The site on this target, an anti-sigma factor antagonist from the Terrabacteria group, posed a problem of mixed chemistry. Hydrophobic side chains on its helices and loops lay among lysines, arginines and other polar groups, so a binder had to cover a greasy surface without stranding those groups away from water.

Target sequence: MEFGEQDAGTYMTLAPEGRLNLISAPPLKARVDDLVREGRTRVVVDLGAVDHIDSSGLGALVGGLKAARQAGGDLRIARAGEQVRAVLKLTNLDRILVPYRTVEEAGHDW

Starting design, an 83-residue minibinder: SGLSREEFGDEFEEILDRALFRASDEEIGRLFRALERLIKEVLASGVEDPVAEMFRRLPAIIAEFIKDIGAEDLLRRFRELLR

This is the structural model for those sequences.
Amino acid sequence: MEFGEQDAGTYMTLAPEGRLNLISAPPLKARVDDLVREGRTRVVVDLGAVDHIDSSGLGALVGGLKAARQAGGDLRIARAGEQVRAVLKLTNLDRILVPYRTVEEAGHDW
Amino acid sequence: SGLSREEFGDEFEEILDRALFRASDEEIGRLFRALERLIKEVLASGVEDPVAEMFRRLPAIIAEFIKDIGAEDLLRRFRELLR
């Protein structure tokens, strides 16, 4: 599965679409791992086109966060919709994966 | 615990962050499958406040995760936090 990518200079933006689930999460995680290996350790995942996330999707985001931080960077999320925000709140992950309102805000201090 | 609300939140985040940092991708996957099961149970139960119900039940899931990854130091810290 492919998704949009944008090089913002100091960080990369990944923009998955639709559902972030068992099918779509592995390609996203793999791309984050590749970016980190290439030295691009600052990543914003733009969730503006994502309308549903499940355990596989959350696991991939947290796994990507771990990989980015282990390399000295970070992974942030932006533009999370209502369902994604509800799942983050219910799992108490909204403090670890803080949902920024915009991609620019998520990358502001990079 | 005798911590302020802010201090509680900060300690909770640090413990969970360190546990996630130590965990393998497989252990992280197991955590999120357990969380998904809990969310489904809570939503199916019809409780008035699912957020509050999750708050009551999440600690057991997180403690089991920390135990499963073998992080005894973090487990002790987590149990102290919840007193």

Nothing was measured: all structures and outcomes were computed predictions.

At the start, the binder's Phe32 lay against target Ser55, Leu58, Gly59, Val62 and Leu93, while its Glu13, Asp17 and Asp25 formed salt bridges with target Arg95, Arg69 and Lys29, respectively. Each candidate made one swap in the parent, the best binder up to that point.

## Candidate 1: p.Gly9Glu

With p.Gly9Glu, the binder was predicted to bind about as before. Its loop glycine had only grazed target Arg95, whereas glutamate formed a salt bridge with it. Such a pair may do little more than repay the cost of shedding water. The parent was kept.

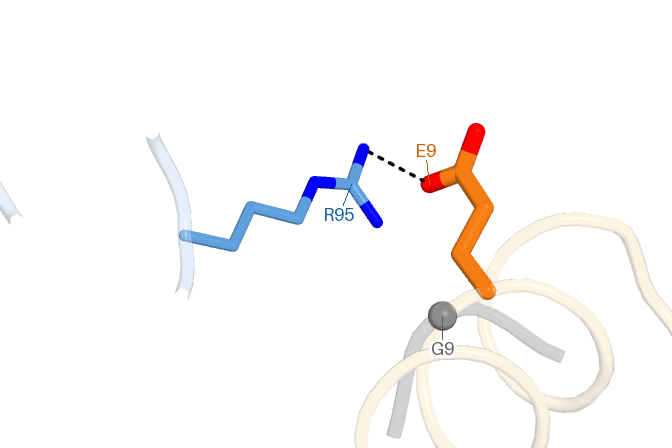
The p.Gly9Glu swap, with the old side chain in gray, the new one in orange and target Arg95 in blue. Here and below, any dashes link polar atoms that lie close in one sampled model; only those that persist from model to model count as bonds in the text.

## Candidate 2: p.Phe12Pro

For p.Phe12Pro, the predicted outcome was a loss of affinity. Phe12, in the binder's first helix, had rested against target Asn92; the variant could not be placed reliably. Proline lacks both the aromatic ring and a backbone amide hydrogen, so it may have cost contact surface and helix stability. The swap was dropped.

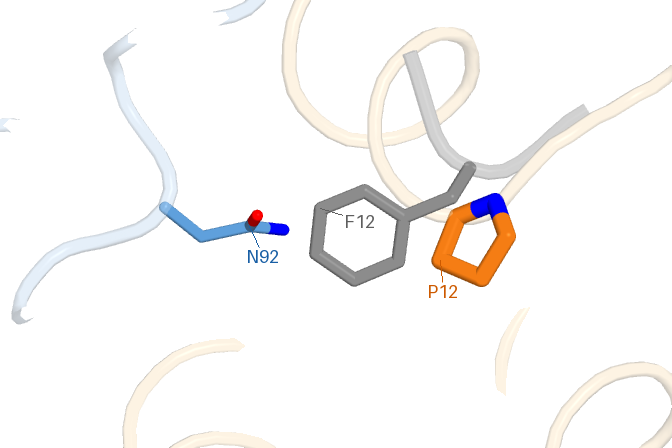
The p.Phe12Pro swap beside target Asn92.

## Candidate 3: p.Met54Phe

Carrying p.Met54Phe, the binder was expected to fall far short of the parent. Met54, in its third helix, had leaned on target Leu90. A rigid ring may have fitted poorly where a flexible chain had sat, but no trustworthy pose emerged to show this. Methionine stayed.

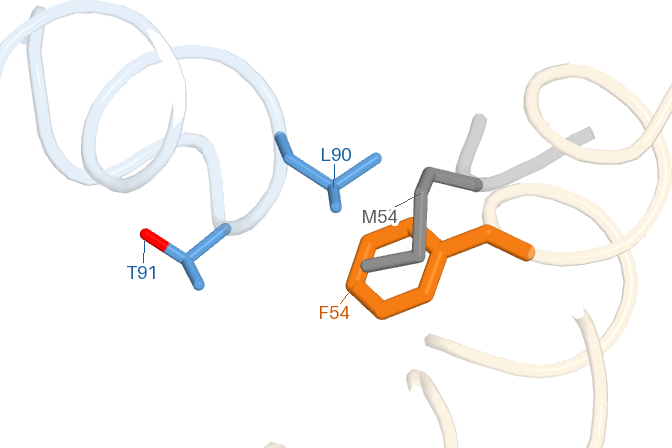
The p.Met54Phe swap with target Leu90 and Thr91.

## Candidate 4: p.Glu36His

Following p.Glu36His, the binder was predicted to bind less tightly. Glu36, in its second helix, had touched and hydrogen-bonded to target Ser55, although it lay near the target's similarly charged Asp54. That bond was possibly worth more than relief from repulsion, but the variant's placement was too uncertain to tell. The parent stood.

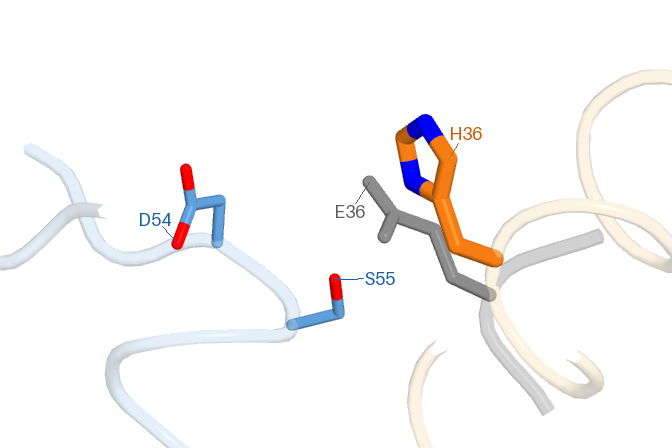
The p.Glu36His swap with target Asp54 and Ser55.

## Candidate 5: p.Phe55Arg

In the model, p.Phe55Arg made the binder far stickier toward the target. Neither residue at this third-helix position kept a lasting contact with the target. Elsewhere, binder Asp25 gained a salt bridge to target Lys66, and binder Glu36 a hydrogen bond to the backbone of target Ser55. The benefit thus appeared indirect, perhaps through a shift in how the helices sat. This candidate became the parent.

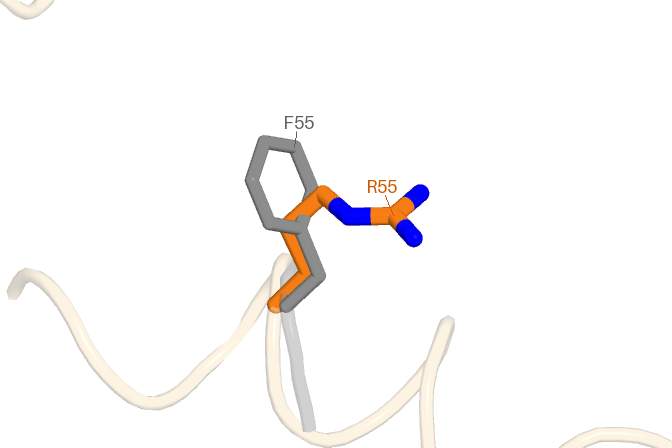
The p.Phe55Arg swap, with no target residue near enough to be drawn.

## Candidate 6: p.Leu20Met

The binder with p.Leu20Met was expected to bind less avidly than the parent. Its first-helix leucine had touched target Val62, and methionine reached target Leu93 as well. The added contact did not explain the loss, though methionine's greater flexibility may have made it costlier to hold in place. Leucine was retained.

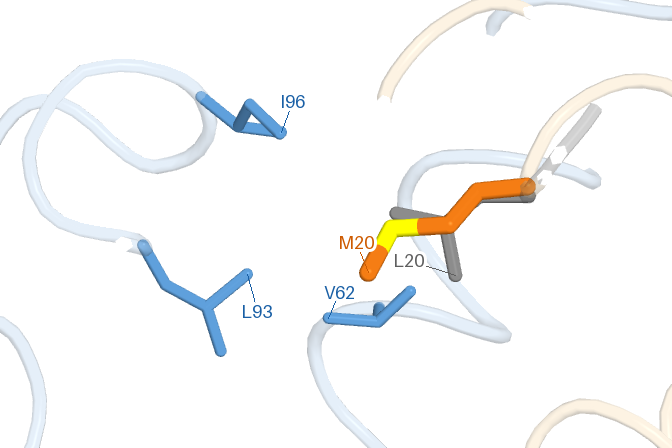
The p.Leu20Met swap among target Val62, Leu93 and Ile96.

## Candidate 7: p.Phe21Glu

With p.Phe21Glu, the modelled binder engaged the target about as readily as before. This first-helix position gave up its packing against target Arg69 and Gln70 but kept a backbone hydrogen bond to Gln70. Binder Glu36 also ceased to lie near the negative charge of target Asp54, so loss and relief may have cancelled. The swap was not adopted.

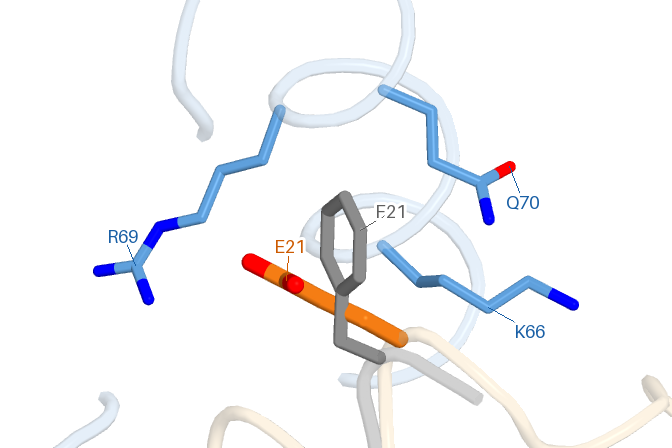
The p.Phe21Glu swap with target Lys66, Arg69 and Gln70.

## Candidate 8: p.Glu6His

For p.Glu6His, the prediction was essentially unchanged affinity. The binder's loop glutamate had scarcely reached target Arg95, while histidine settled against it. A contact made from a potentially mobile loop may have been worth little. The parent remained.

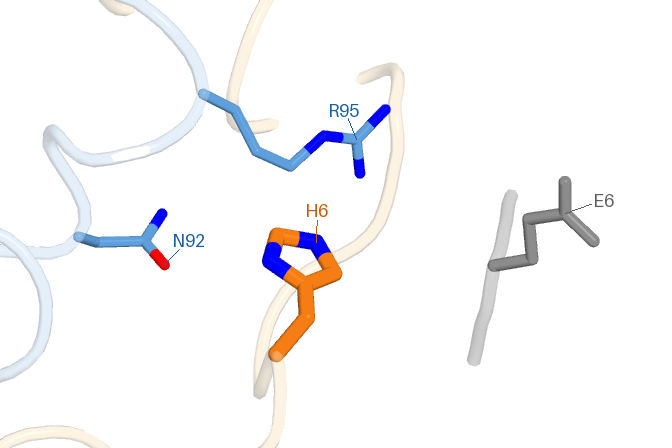
The p.Glu6His swap near target Asn92 and Arg95, with the old binder laid onto the new pose.

## Candidate 9: p.Glu13His

With p.Glu13His included, the binder was predicted to outbind the parent. This first-helix position lost its salt bridge to target Arg95 but still lay against that residue. Histidine hydrogen-bonded to it and to target Asn92, including the latter's backbone. The imidazole ring can both donate and accept hydrogen bonds, which plausibly suited this target loop better than a simple charge pair. The swap was carried forward.

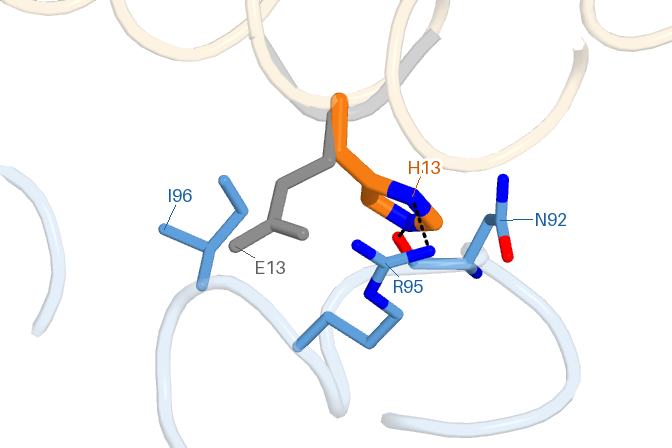
The p.Glu13His swap with target Asn92, Arg95 and Ile96.

## Candidate 10: p.Met54Phe

Following p.Met54Phe in this newer parent, computed binding was weaker. The third-helix ring kept methionine's contact with target Leu90 and added target Thr91, while binder Ile39 also reached Leu90. However, binder His13 lost its bond to the backbone of target Asn92, and binder Val51 left target Lys89. Extra bulk may have disturbed the surrounding fit, consistent with the swap's earlier result. It was set aside.

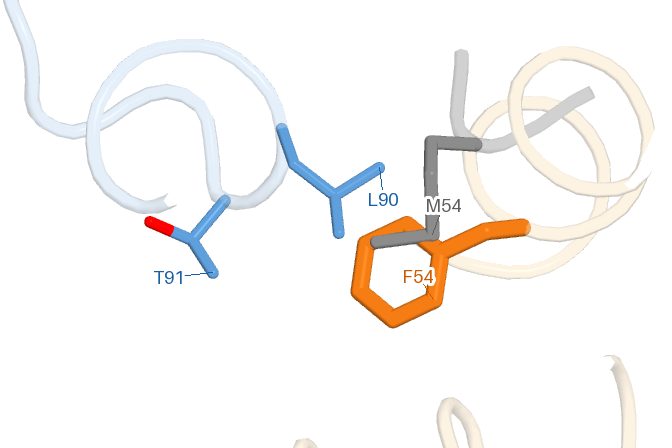
The p.Met54Phe swap beside target Leu90 and Thr91.

## Candidate 11: p.Ile28Leu

The p.Ile28Leu swap rendered the modelled binder stickier. Its second-helix isoleucine had touched target Val62 and Lys66; leucine touched only Val62, and binder Ile39 gained contact with target Leu90. Binder Phe21 lost its backbone hydrogen bond to target Gln70, and binder Asp25 lost both its salt bridge to Lys66 and an unfavorable approach to target Asp33. Moving the side-chain branch away from the backbone may have eased helix packing, though these mixed changes gave no clear cause. This candidate became the parent.

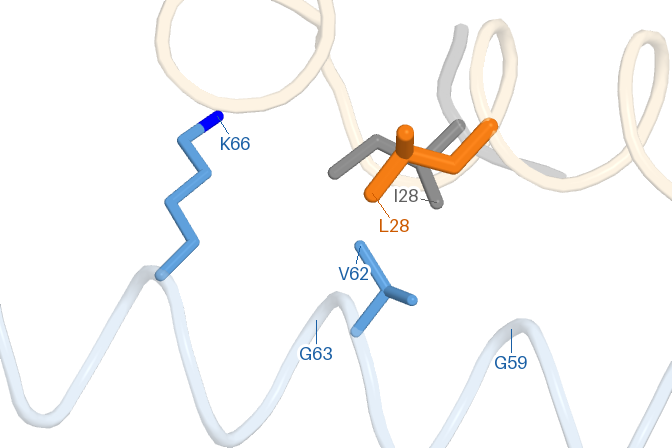
The p.Ile28Leu swap with target Gly59, Val62, Gly63 and Lys66.

## Candidate 12: p.Leu16Tyr

The binder with p.Leu16Tyr was expected to bind more avidly than the parent. Its first-helix leucine had met target Ile96. Tyrosine also covered target Asn92 and Leu93 and hydrogen-bonded to the backbone of target Thr91. A broad ring with a polar tip seemed well matched to this partly greasy, partly polar patch. Elsewhere, binder Phe8 reached Asn92, binder Ile39 left Thr91, and binder Arg55 came near the positive charge of target Lys89. Tyrosine was carried forward.

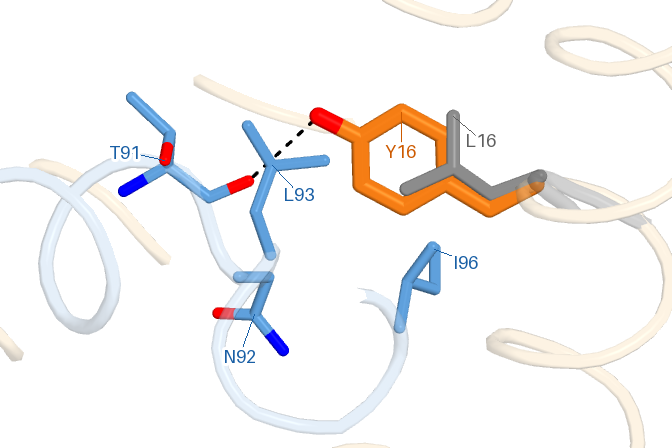
The p.Leu16Tyr swap with target Thr91, Asn92, Leu93 and Ile96.

## Candidate 13: p.His13Arg

With p.His13Arg, the binder was predicted to bind less readily. Arginine still lay against target Arg95, but placed positive charge beside it and lost histidine's hydrogen bonds to target Asn92 and Arg95, probably explaining the decline. Binder Phe21 also left target Gln70, and binder Arg55 drew away from target Lys89. Histidine stayed in the first helix.

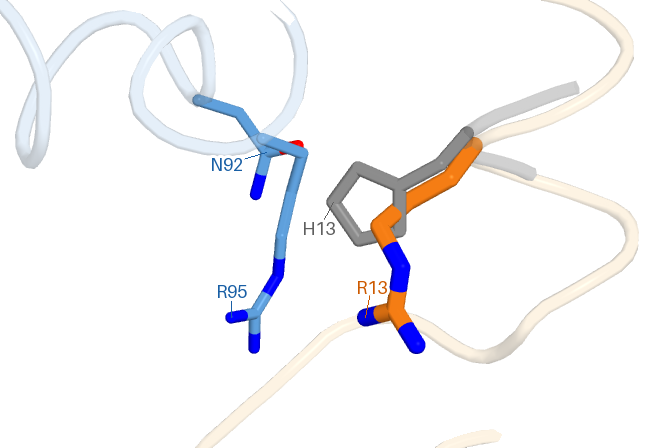
The p.His13Arg swap with target Asn92 and Arg95.

## Candidate 14: p.Tyr16Val

For p.Tyr16Val, the computed outcome was lower affinity. Valine retained target Ile96 but lost tyrosine's contacts with target Thr91, Asn92 and Leu93, and binder Leu58 parted from Asn92. The side chain was probably too short to span the patch from the first helix. The parent was kept.

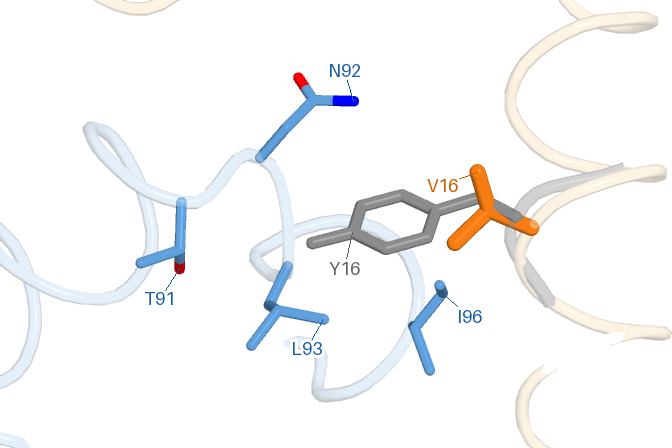
The p.Tyr16Val swap with target Thr91, Asn92, Leu93 and Ile96.

## Candidate 15: p.Tyr16Ile

Carrying p.Tyr16Ile, the binder was predicted to underperform the parent by a wide margin. Isoleucine only brushed target Ile96 and made none of tyrosine's other contacts. Binder Asp17 left Ile96, binder Phe21 left target Lys66, and binder Arg55 moved away from target Lys89. Like valine, isoleucine lacks the ring and hydroxyl; wider loosening along the first helix may explain its larger penalty. Tyrosine stayed.

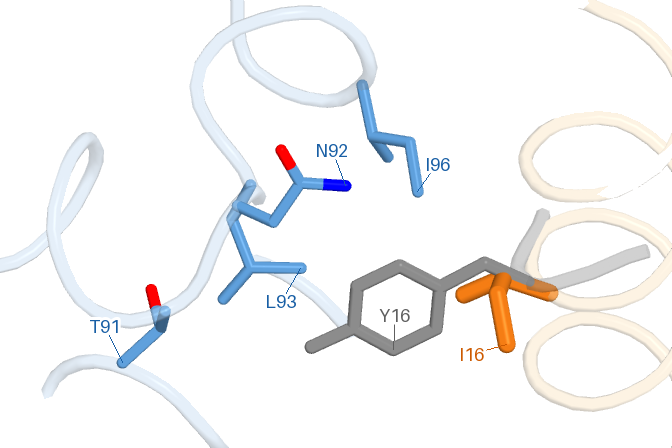
The p.Tyr16Ile swap with target Thr91, Asn92, Leu93 and Ile96.

## Candidate 16: p.Arg22Val

In the model, p.Arg22Val left the binder about as sticky as the parent. Both residues at this first-helix position merely skimmed target Lys66. Binder His13 exchanged its hydrogen bonds to target Asn92 and Arg95 for contact with target Ile96, and binder Phe8 left Asn92. The contacts did not explain why these losses cost so little. The swap was not retained.

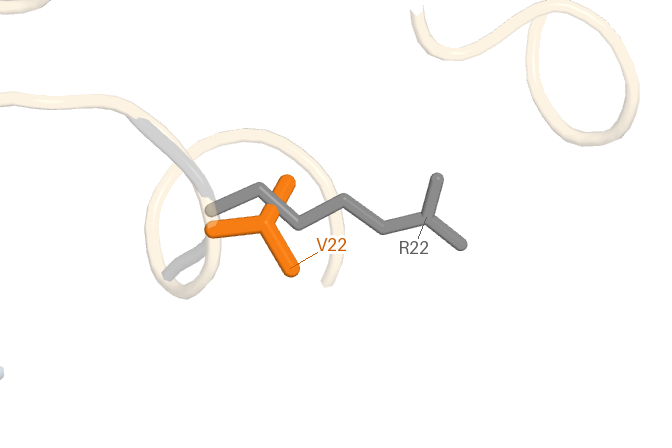
The p.Arg22Val swap, with no target residue near enough to be drawn.

## What the target wanted

The best design was candidate 12, combining p.Glu13His, p.Leu16Tyr, p.Ile28Leu and p.Phe55Arg. It was predicted to bind far better than the start, with a confidently modelled interface.

Final sequence: SGLSREEFGDEFHEIYDRALFRASDEELGRLFRALERLIKEVLASGVEDPVAEMRRRLPAIIAEFIKDIGAEDLLRRFRELLR

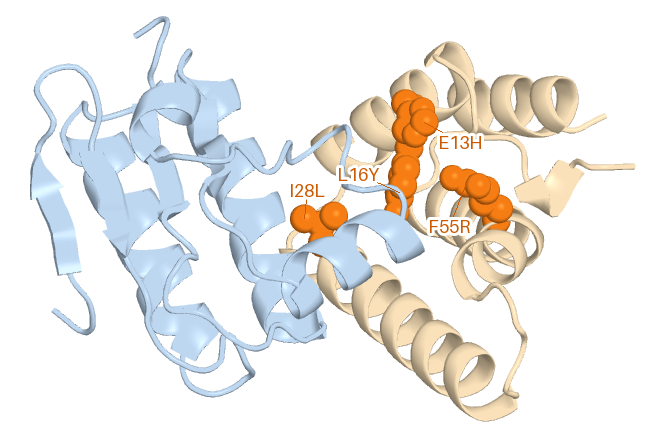
The final complex, with the target in pale blue, the binder in pale orange and side chains that differ from the start as orange spheres.

The predictions favored a hydrophobic center, with binder Leu20, Leu28 and Phe32 around target Val62, and binder Ile39 and a flexible Met54 on target Leu90. Along the target stretch from Thr91 to Ile96, they favored rings able to hydrogen-bond, supplied by binder His13 and Tyr16. Binder Glu36 held target Ser55, while binder Asp10, Asp17 and Asp25 paired with target Arg95, Arg69 and Lys29, although these aspartates and Phe32 were never varied. Arginine was strongly preferred to phenylalanine at binder position 55, apparently for indirect reasons.

On the binder, the predictions disfavored proline at 12, arginine at 13, valine or isoleucine at 16, methionine at 20, histidine at 36 and phenylalanine at 54. Extra contacts with target Arg95 from binder loop positions 6 and 9 brought no clear predicted gain.